# Binder changes against an ImmA/IrrE family metallo-endopeptidase

The target is an ImmA/IrrE family metallo-endopeptidase from Ligilactobacillus.

Target sequence: MYDQRIQDLVDNLGVKIKYSSEIEADGTYIASLNWIIINSNLREMDQYEVLLHELGHACQHRDCFELYNTTLNNHLKCEYEADTFMIEELVEKYMSVNNIDIEQINYVNFIVDNDLSTSYIPMLQKILQSKIKRKGMYA

Starting minibinder: SNYEPKSRQDLINFGKFVIREISGIEVKDPQLAEEISENTKIVAEESLKDLAKGQAALERIFEILAAQ

Modelled complex:
């Protein structure tokens, strides 16, 4: 299920979203075809989070996929950026759904409520700190 | 595409899915259409003994289709 903002992004990118029960990976982005493929065996929450991760690739990495095959470092950077995109979108949805501001987010509750691995805590904390700092700059 | 299969069977299964999804895409150049057919067989038949060969064949299919 997508909210309207995500649907608008999908439409603007022209990405085709496909579901497969036949892949073992959680999902993948095929830049040459502009396809996102999501493993339909995942729980619906996990499918949504994988979609956001792959949309990160579709937004940011379409041209850089040629480069990631040249070094492990470029691959890890692209994955980090896609995960950052996913967490940022989850943060925005979390604030909207719960009618709270950035300062009110408890990072432990966020991780639990979104069923995220604790490995995401450092990335989440950086995102929250950056958003709080940016808000303070305009206040 | 940078699909990273978890096993050789995963690559075969992914290839079958992709081939099914592309079956309606017209490739007008007979040489390129035959090349897709040949690489499809490589994904299905060679991936168990040579993962890199199966992956390269799948990437070639994507290259042909992206140019259409």
């Amino acid at each position: 299920m997508y909210d309207q903002r995500i649907q608008d992004l999908v439409d603007n990118l022209g990405v085709k979203i496909k579901y497969s029960s036949e892949i073992e990976a959680d999902g993948t982005y095929i830049a040459s075809l502009n396809w996102i493929i999501i493993n339909s065996n995942l729980r619906e929450m996990d499918q949504y989070e994988v979609l956001l991760h792959e949309l990160g690739h579709a937004c940011q990495h379409r041209d850089c996929f040629e480069l990631y095959n040249t070094t492990l470092n470029n691959h890890l950077k692209c994955e980090y950026e896609a995960d950052t995109f996913m967490i940022e979108e989850l943060v925005e949805k979390y604030m909207s759904v719960n009618n709270i501001d950035i300062e009110q987010i408890n990072y432990v509750n966020f991780i639990v409520d979104n069923d995220l691995s604790t490995s995401y805590i450092p990335m989440l904390q950086k995102i929250l700190q950056s958003k709080i700092k940016r808000k303070g700059m305009y206040a | 595409s940078n699909y990273e299969p978890k096993s050789r069977q995963d690559l075969i299964n992914f290839g079958k899915f992709v081939i099914r999804e592309i079956s309606g895409i017209e490739v007008k150049d007979p040489q390129l259409a035959e090349e897709i057919s040949e690489n499809t067989k490589i994904v299905a038949e060679e991936s168990l003994k040579d993962l890199a060969k199966g992956q390269a064949a799948l990437e070639r299919i994507f290259e042909i289709l992206a140019a259409q």

All structures and binding outcomes here are computed predictions, and none has been measured.

## Trial 1: E21K, F62L, L65V

Problem: Against the reference (the best design so far, initially the starting binder), do E21K, F62L and L65V give tighter, looser or the same predicted binding?

Solution: Much looser, with no reliable modelled pose. In the reference's first helix, E21 forms a salt bridge with target K18 and rests against W35, so lysine probably turns attraction into repulsion. The third-helix changes shrink F62, which contacts target I30 and L33, and L65, which grazes L33. Any of the three could contribute.

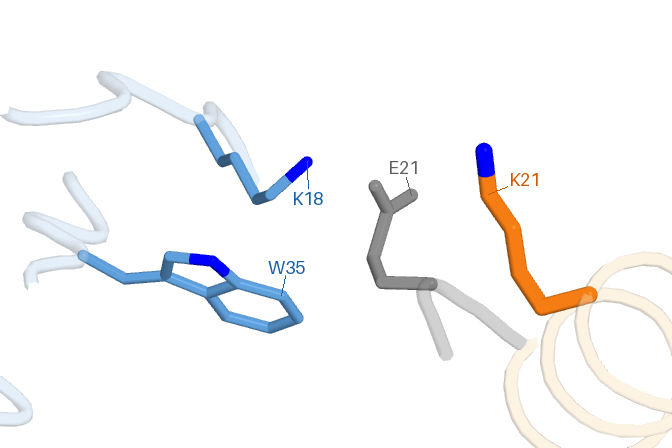
E21K near target K18 and W35, overlaid on the earlier pose, with the old side chain gray, the new one orange and target residues blue. Here and below, any dashes link polar atoms that lie close in one sampled model; a bond that most other predictions lack is treated as absent in the text.

## Trial 2: K6E

Problem: Is the K6E variant predicted to bind better or worse than the reference?

Solution: Worse. K6, in the binder's N-terminal loop, lies against target E24, as does binder D10. Another negative charge here plausibly repels the target, though the variant's pose is too uncertain to confirm this.

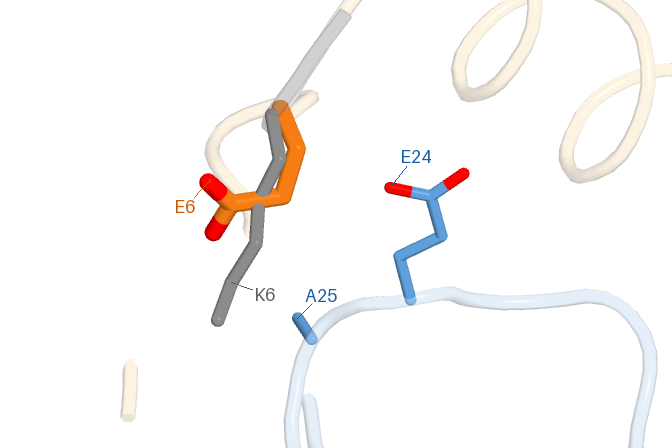
K6E beside target E24 and A25.

## Trial 3: S1F, K6R, F62M

Problem: Is predicted binding diminished by S1F, K6R and F62M?

Solution: Yes, diminished. Binder position 1 trades a glancing contact with target Y29 for one with I30. R6 stays against target E24 and adds a hydrogen bond to its backbone, while M62 still meets I30 and L33. These contacts do not explain the decline.

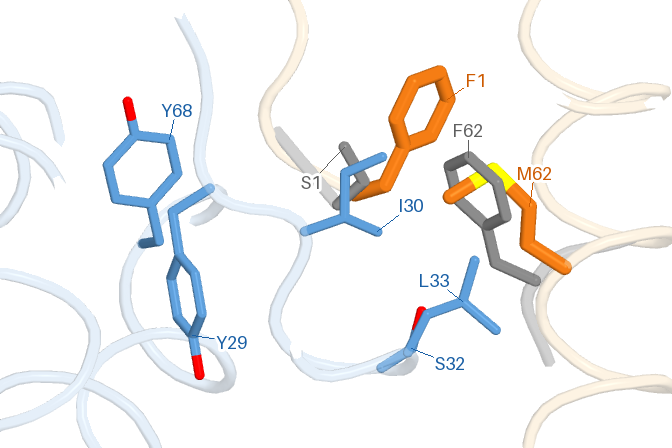
S1F and F62M with target Y29, I30, S32, L33 and Y68.

## Trial 4: Q55K

Problem: Does Q55K make predicted binding tighter, looser or the same?

Solution: Tighter, and this variant becomes the reference. Neither side chain at this third-helix position touches the target consistently, but binder N2 gains contact with target E66. The added positive charge may suit the acidic target or shift the binder indirectly.

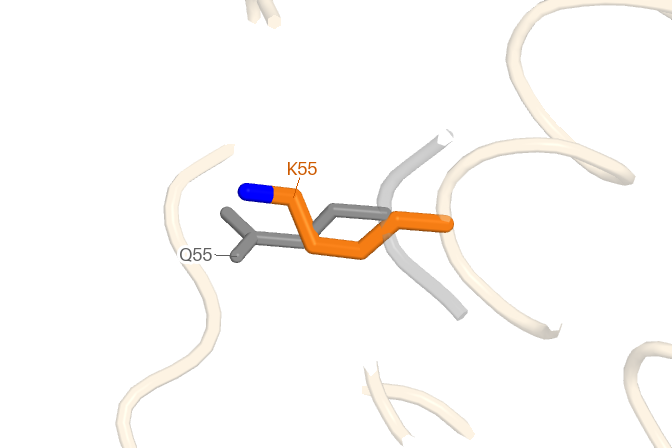
Q55K, with no target residue near enough to draw.

## Trial 5: E21S, A66T

Problem: With E21S and A66T, would modelled binding be better or worse than the reference?

Solution: Much worse, and no dependable pose emerges. Serine cannot form binder E21's salt bridge with target K18 and offers less surface to W35. Threonine may crowd the spot where third-helix A66 meets target S32. Their effects cannot be separated.

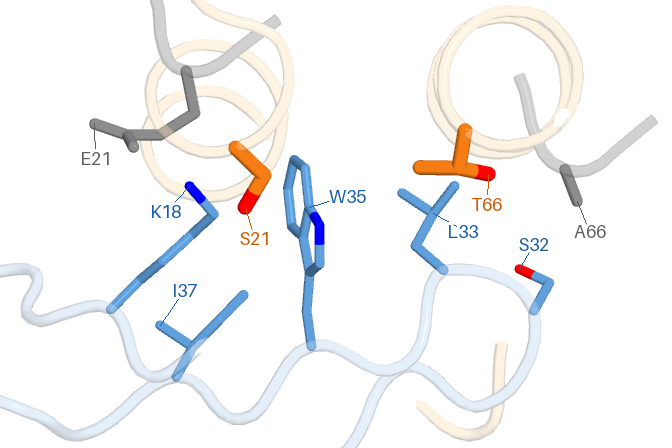
E21S and A66T overlaid on the earlier pose, near target K18, S32, L33 and W35.

## Trial 6: F62I

Problem: Is binding expected to diminish in the F62I variant?

Solution: Yes, greatly. Binder F62 covers target I30 and L33, whereas the smaller, branched isoleucine reaches only L33. Binder F14 picks up I30, and F17 loses target E22. In this background, the ring seems to fill the hydrophobic patch better.

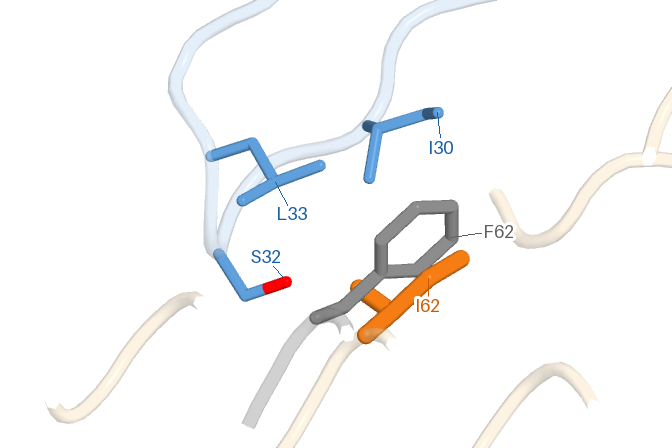
F62I beside target I30, S32 and L33.

## Trial 7: N13A

Problem: What is the predicted verdict on N13A: tighter, looser or the same?

Solution: Much looser. First-helix N13 rests against target E22, which alanine hardly reaches. The binder's N-terminal loop also rearranges, gaining hydrogen bonds to target E54 and T28 and contact with F65, but losing E66, I23 and A25. Asparagine's polar side chain may help hold the helix in place.

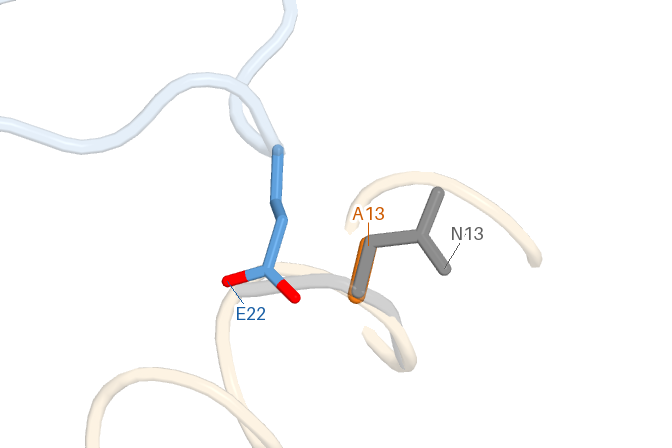
N13A beside target E22.

## Trial 8: E59A

Problem: Should the E59A variant bind better or worse than the reference, as modelled?

Solution: Much worse. Position 59, in the third helix, has no lasting target contact before or after. Yet binder N2 moves from target E66 to F65, and Y3 loses target I23 and A25, suggesting an indirect effect on the N-terminal loop.

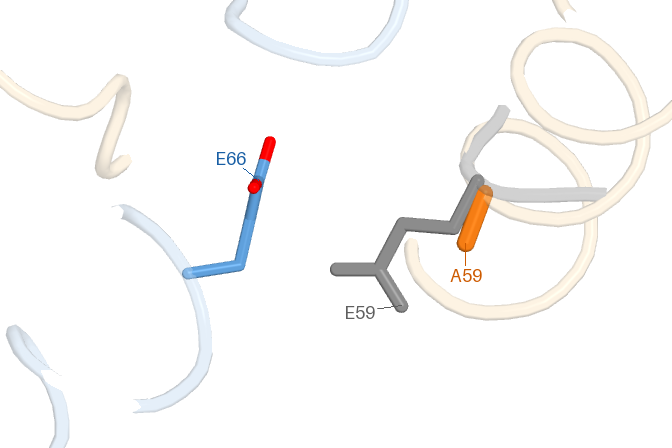
E59A with target E66.

## Trial 9: E59L

Problem: Does E59L diminish predicted binding?

Solution: Yes, sharply. Leucine also makes no consistent target contact. Binder N2 and Y3 shift as they do with alanine, and F14 gains target I30. Since both small and large nonpolar replacements fare poorly, glutamate's polarity may matter in this background.

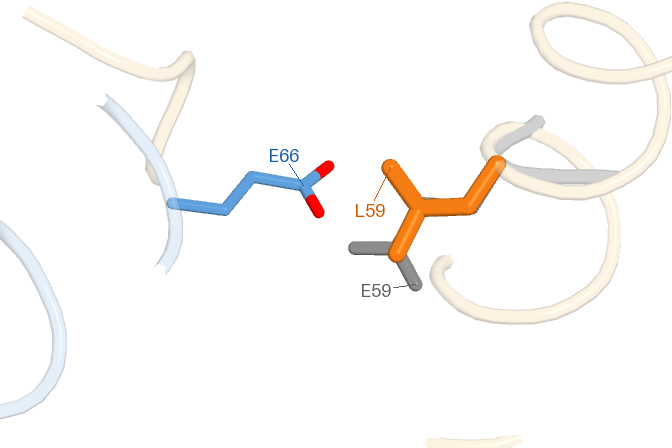
E59L with target E66.

## Trial 10: F17H, E21D

Problem: Do F17H and E21D leave modelled binding tighter, looser or the same?

Solution: Much looser, without a trustworthy pose. First-helix F17 spreads across target K18, S20, E22 and I37, and histidine is smaller and more polar. Aspartate keeps binder E21's charge but may be too short to reach target K18 and W35. Either change could be responsible.

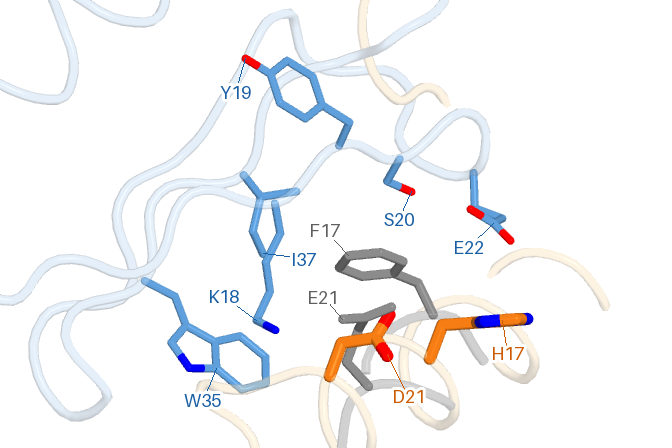
F17H and E21D overlaid on the earlier pose, near target K18, S20, E22, W35 and I37.

## Trial 11: S1D

Problem: Is S1D expected to bind better or worse than the reference?

Solution: Worse. The binder's first residue goes from brushing target E66 to resting on A31, and its neighbour N2 loses E66. The new negative charge may push the terminus away from that glutamate.

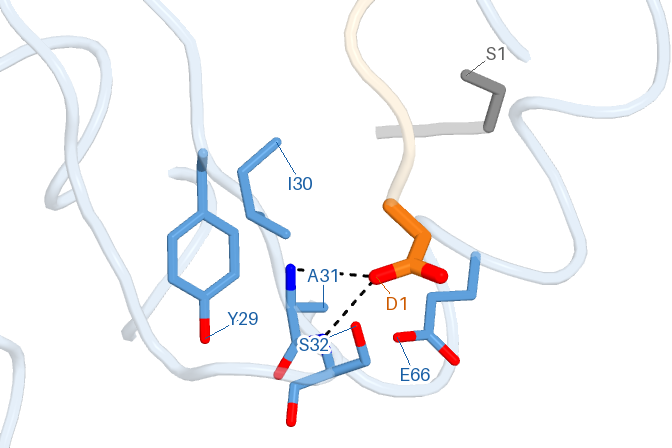
S1D near target A31 and E66, with the old binder overlaid on the new pose.

## Trial 12: I22G, E59A, F62I

Problem: Is computed binding diminished by I22G, E59A and F62I together?

Solution: No, it is enhanced, and all three enter the reference. Glycine gives up most of first-helix I22's contact with target W35, A59 makes no regular contact, and I62 keeps L33 but loses I30. Binder F14 gains target T28 and I30, while Y3 loses I23 and F17 loses E22.

E59A and F62I each fare much worse alone, so their effects depend on context. Removing bulk may let the helices settle differently, but I22G is never tried alone and cannot be given the credit.

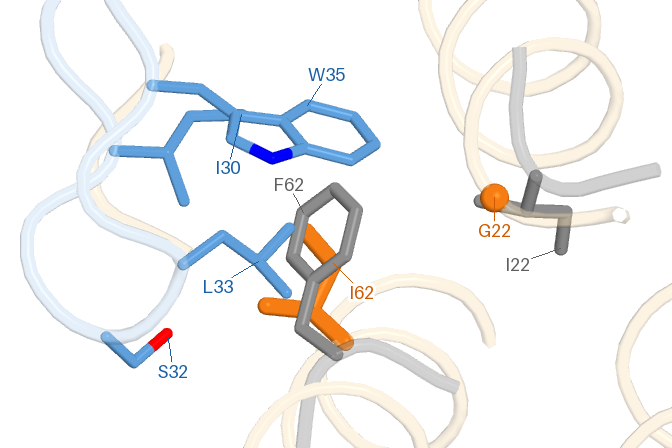
F62I and I22G near target I30, S32, L33 and W35.

## Trial 13: Y3F, K41R

Problem: With Y3F and K41R, is predicted binding tighter, looser or the same?

Solution: Tighter, and both are carried forward. Binder Y3 lies against target A25 and T28, whereas F3 rests on Y68 and forms a backbone-to-backbone hydrogen bond with L67. Binder S1 gains hydrogen bonds to target E54, H57 and E79.

Losing the hydroxyl may let the ring, and the loop with it, find a better seat. Second-helix position 41 stays clear of steady target contact, but an indirect contribution from K41R remains possible.

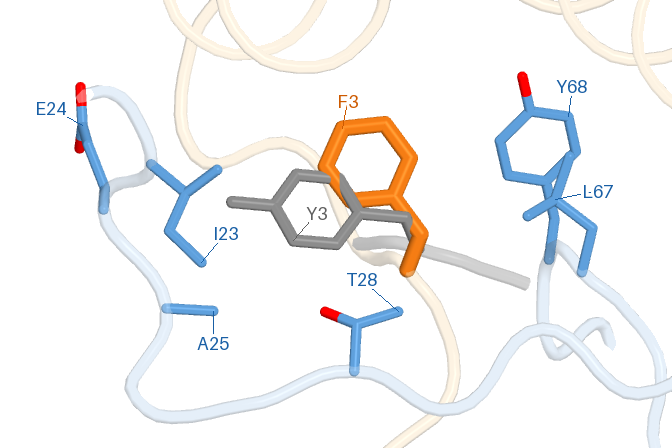
Y3F among target A25, T28, L67 and Y68.

## Trial 14: N13Q

Problem: Would the N13Q variant be predicted to bind better or worse than the reference?

Solution: Much worse. Glutamine keeps the amide but only grazes target E22. Binder F3 gains contact with target T28, but S1 and D10 lose hydrogen bonds to H57 and E24, and N2 loses N69. Together with N13A, this suggests that asparagine's particular length matters.

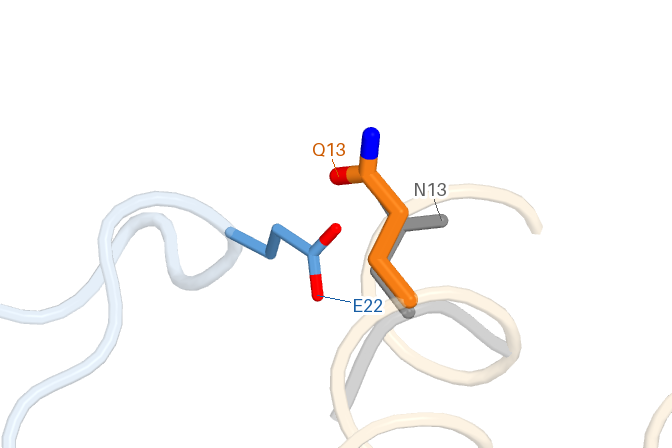
N13Q beside target E22.

## Trial 15: E4R, D10N, P30A

Problem: Do E4R, D10N and P30A diminish modelled binding?

Solution: Yes, severely, and the pose becomes uncertain. In the reference, loop residue E4 skims target N69, first-helix D10 hydrogen-bonds to the backbone of target E24, and second-helix P30 has no regular target contact. Asparagine removes a like-charge pairing with E24 but may accept that hydrogen bond less well. The cause remains unresolved.

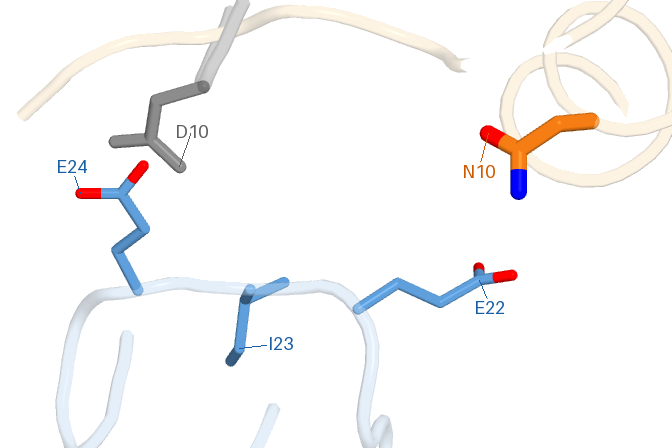
D10N overlaid on the earlier pose, near target E22, I23 and E24.

## Trial 16: E4L, D10N, I25L

Problem: Is binding predicted to be tighter, looser or the same with E4L, D10N and I25L?

Solution: Much looser. Binder loop positions 4 and 25 lose their light contacts with target N69 and W35. N10 hydrogen-bonds to target E24 itself in place of its backbone. Binder P5 and K6 gain contacts with E24, and F3 with I30, but S1 loses its hydrogen bonds to target Y29, E54 and H57. That lost anchoring may outweigh the charge relief, though no single change can be blamed.

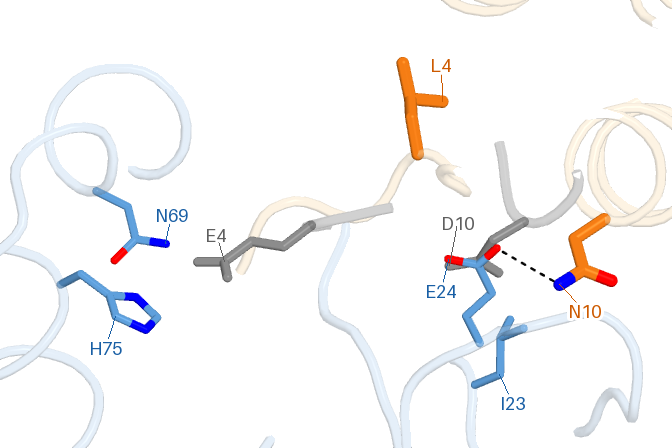
D10N and E4L near target I23, E24, N69 and H75.

## Trial 17: N2G, S7A, V18A

Problem: Would N2G, S7A and V18A make computed binding better or worse than the reference?

Solution: Much worse, with no well-defined pose. Glycine removes the side chain of binder N2, a residue that contacts target F65 and N69 and hydrogen-bonds to H75 and the E66 backbone. Loop residue S7 only brushes target E24, while first-helix V18 leans on W35. Stripping two contact sites at once plausibly explains the loss.

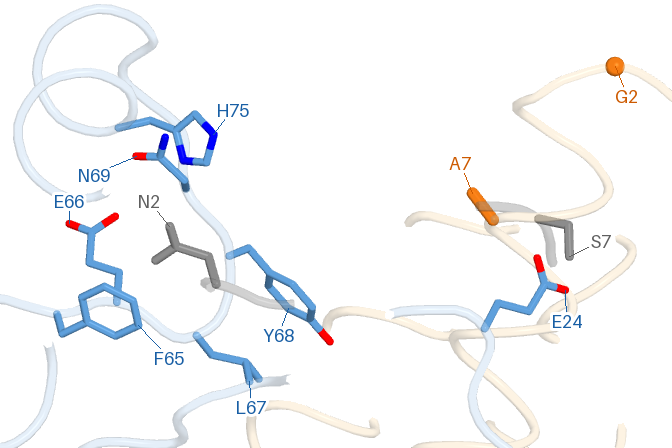
N2G and S7A overlaid on the earlier pose, near target E24, F65, E66, N69 and H75.

## The final design

The best design comes from trial 13 and carries Y3F, I22G, K41R, Q55K, E59A and F62I. It is predicted to bind far better than the start, with a confidently modelled interface.

Final sequence: SNFEPKSRQDLINFGKFVIREGSGIEVKDPQLAEEISENTRIVAEESLKDLAKGKAALARIIEILAAQ

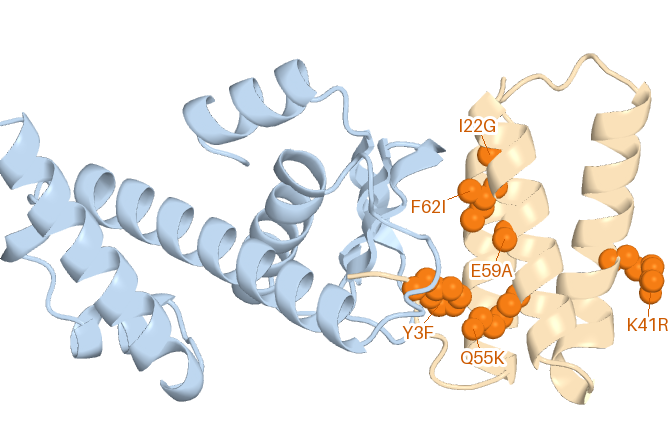
The final complex, with the target pale blue, the binder pale orange and side chains that differ from the start as orange spheres.

## What this target wants

The predictions favor a closely fitted N-terminal loop. Binder S1, small and polar, hydrogen-bonds to target Y29, E54, H57 and E79. The amide-bearing N2 engages target E66 and H75, and the aromatic F3 sits against Y68.

Along the first helix, they favor keeping F14 and F17 as aromatic cover for the target strands around I30 and I37, with hydrophobic V18 on W35. Charges pair up, binder R20 with target E22 and binder E21 with target K18. Position 13 prefers asparagine to alanine or glutamine. D10 is worth keeping for its bond to the target E24 backbone, although it and E21 are only ever changed alongside other residues.

On the third helix, the favored design sets K55 against target Y68, hydrophobic I62 against I30, L33 and L67, and small A66 against S32 and L33.

The predictions argue against acidic side chains at binder positions 1 and 6, and against adopting E59A or F62I singly, since these two improve the design only as a set with I22G.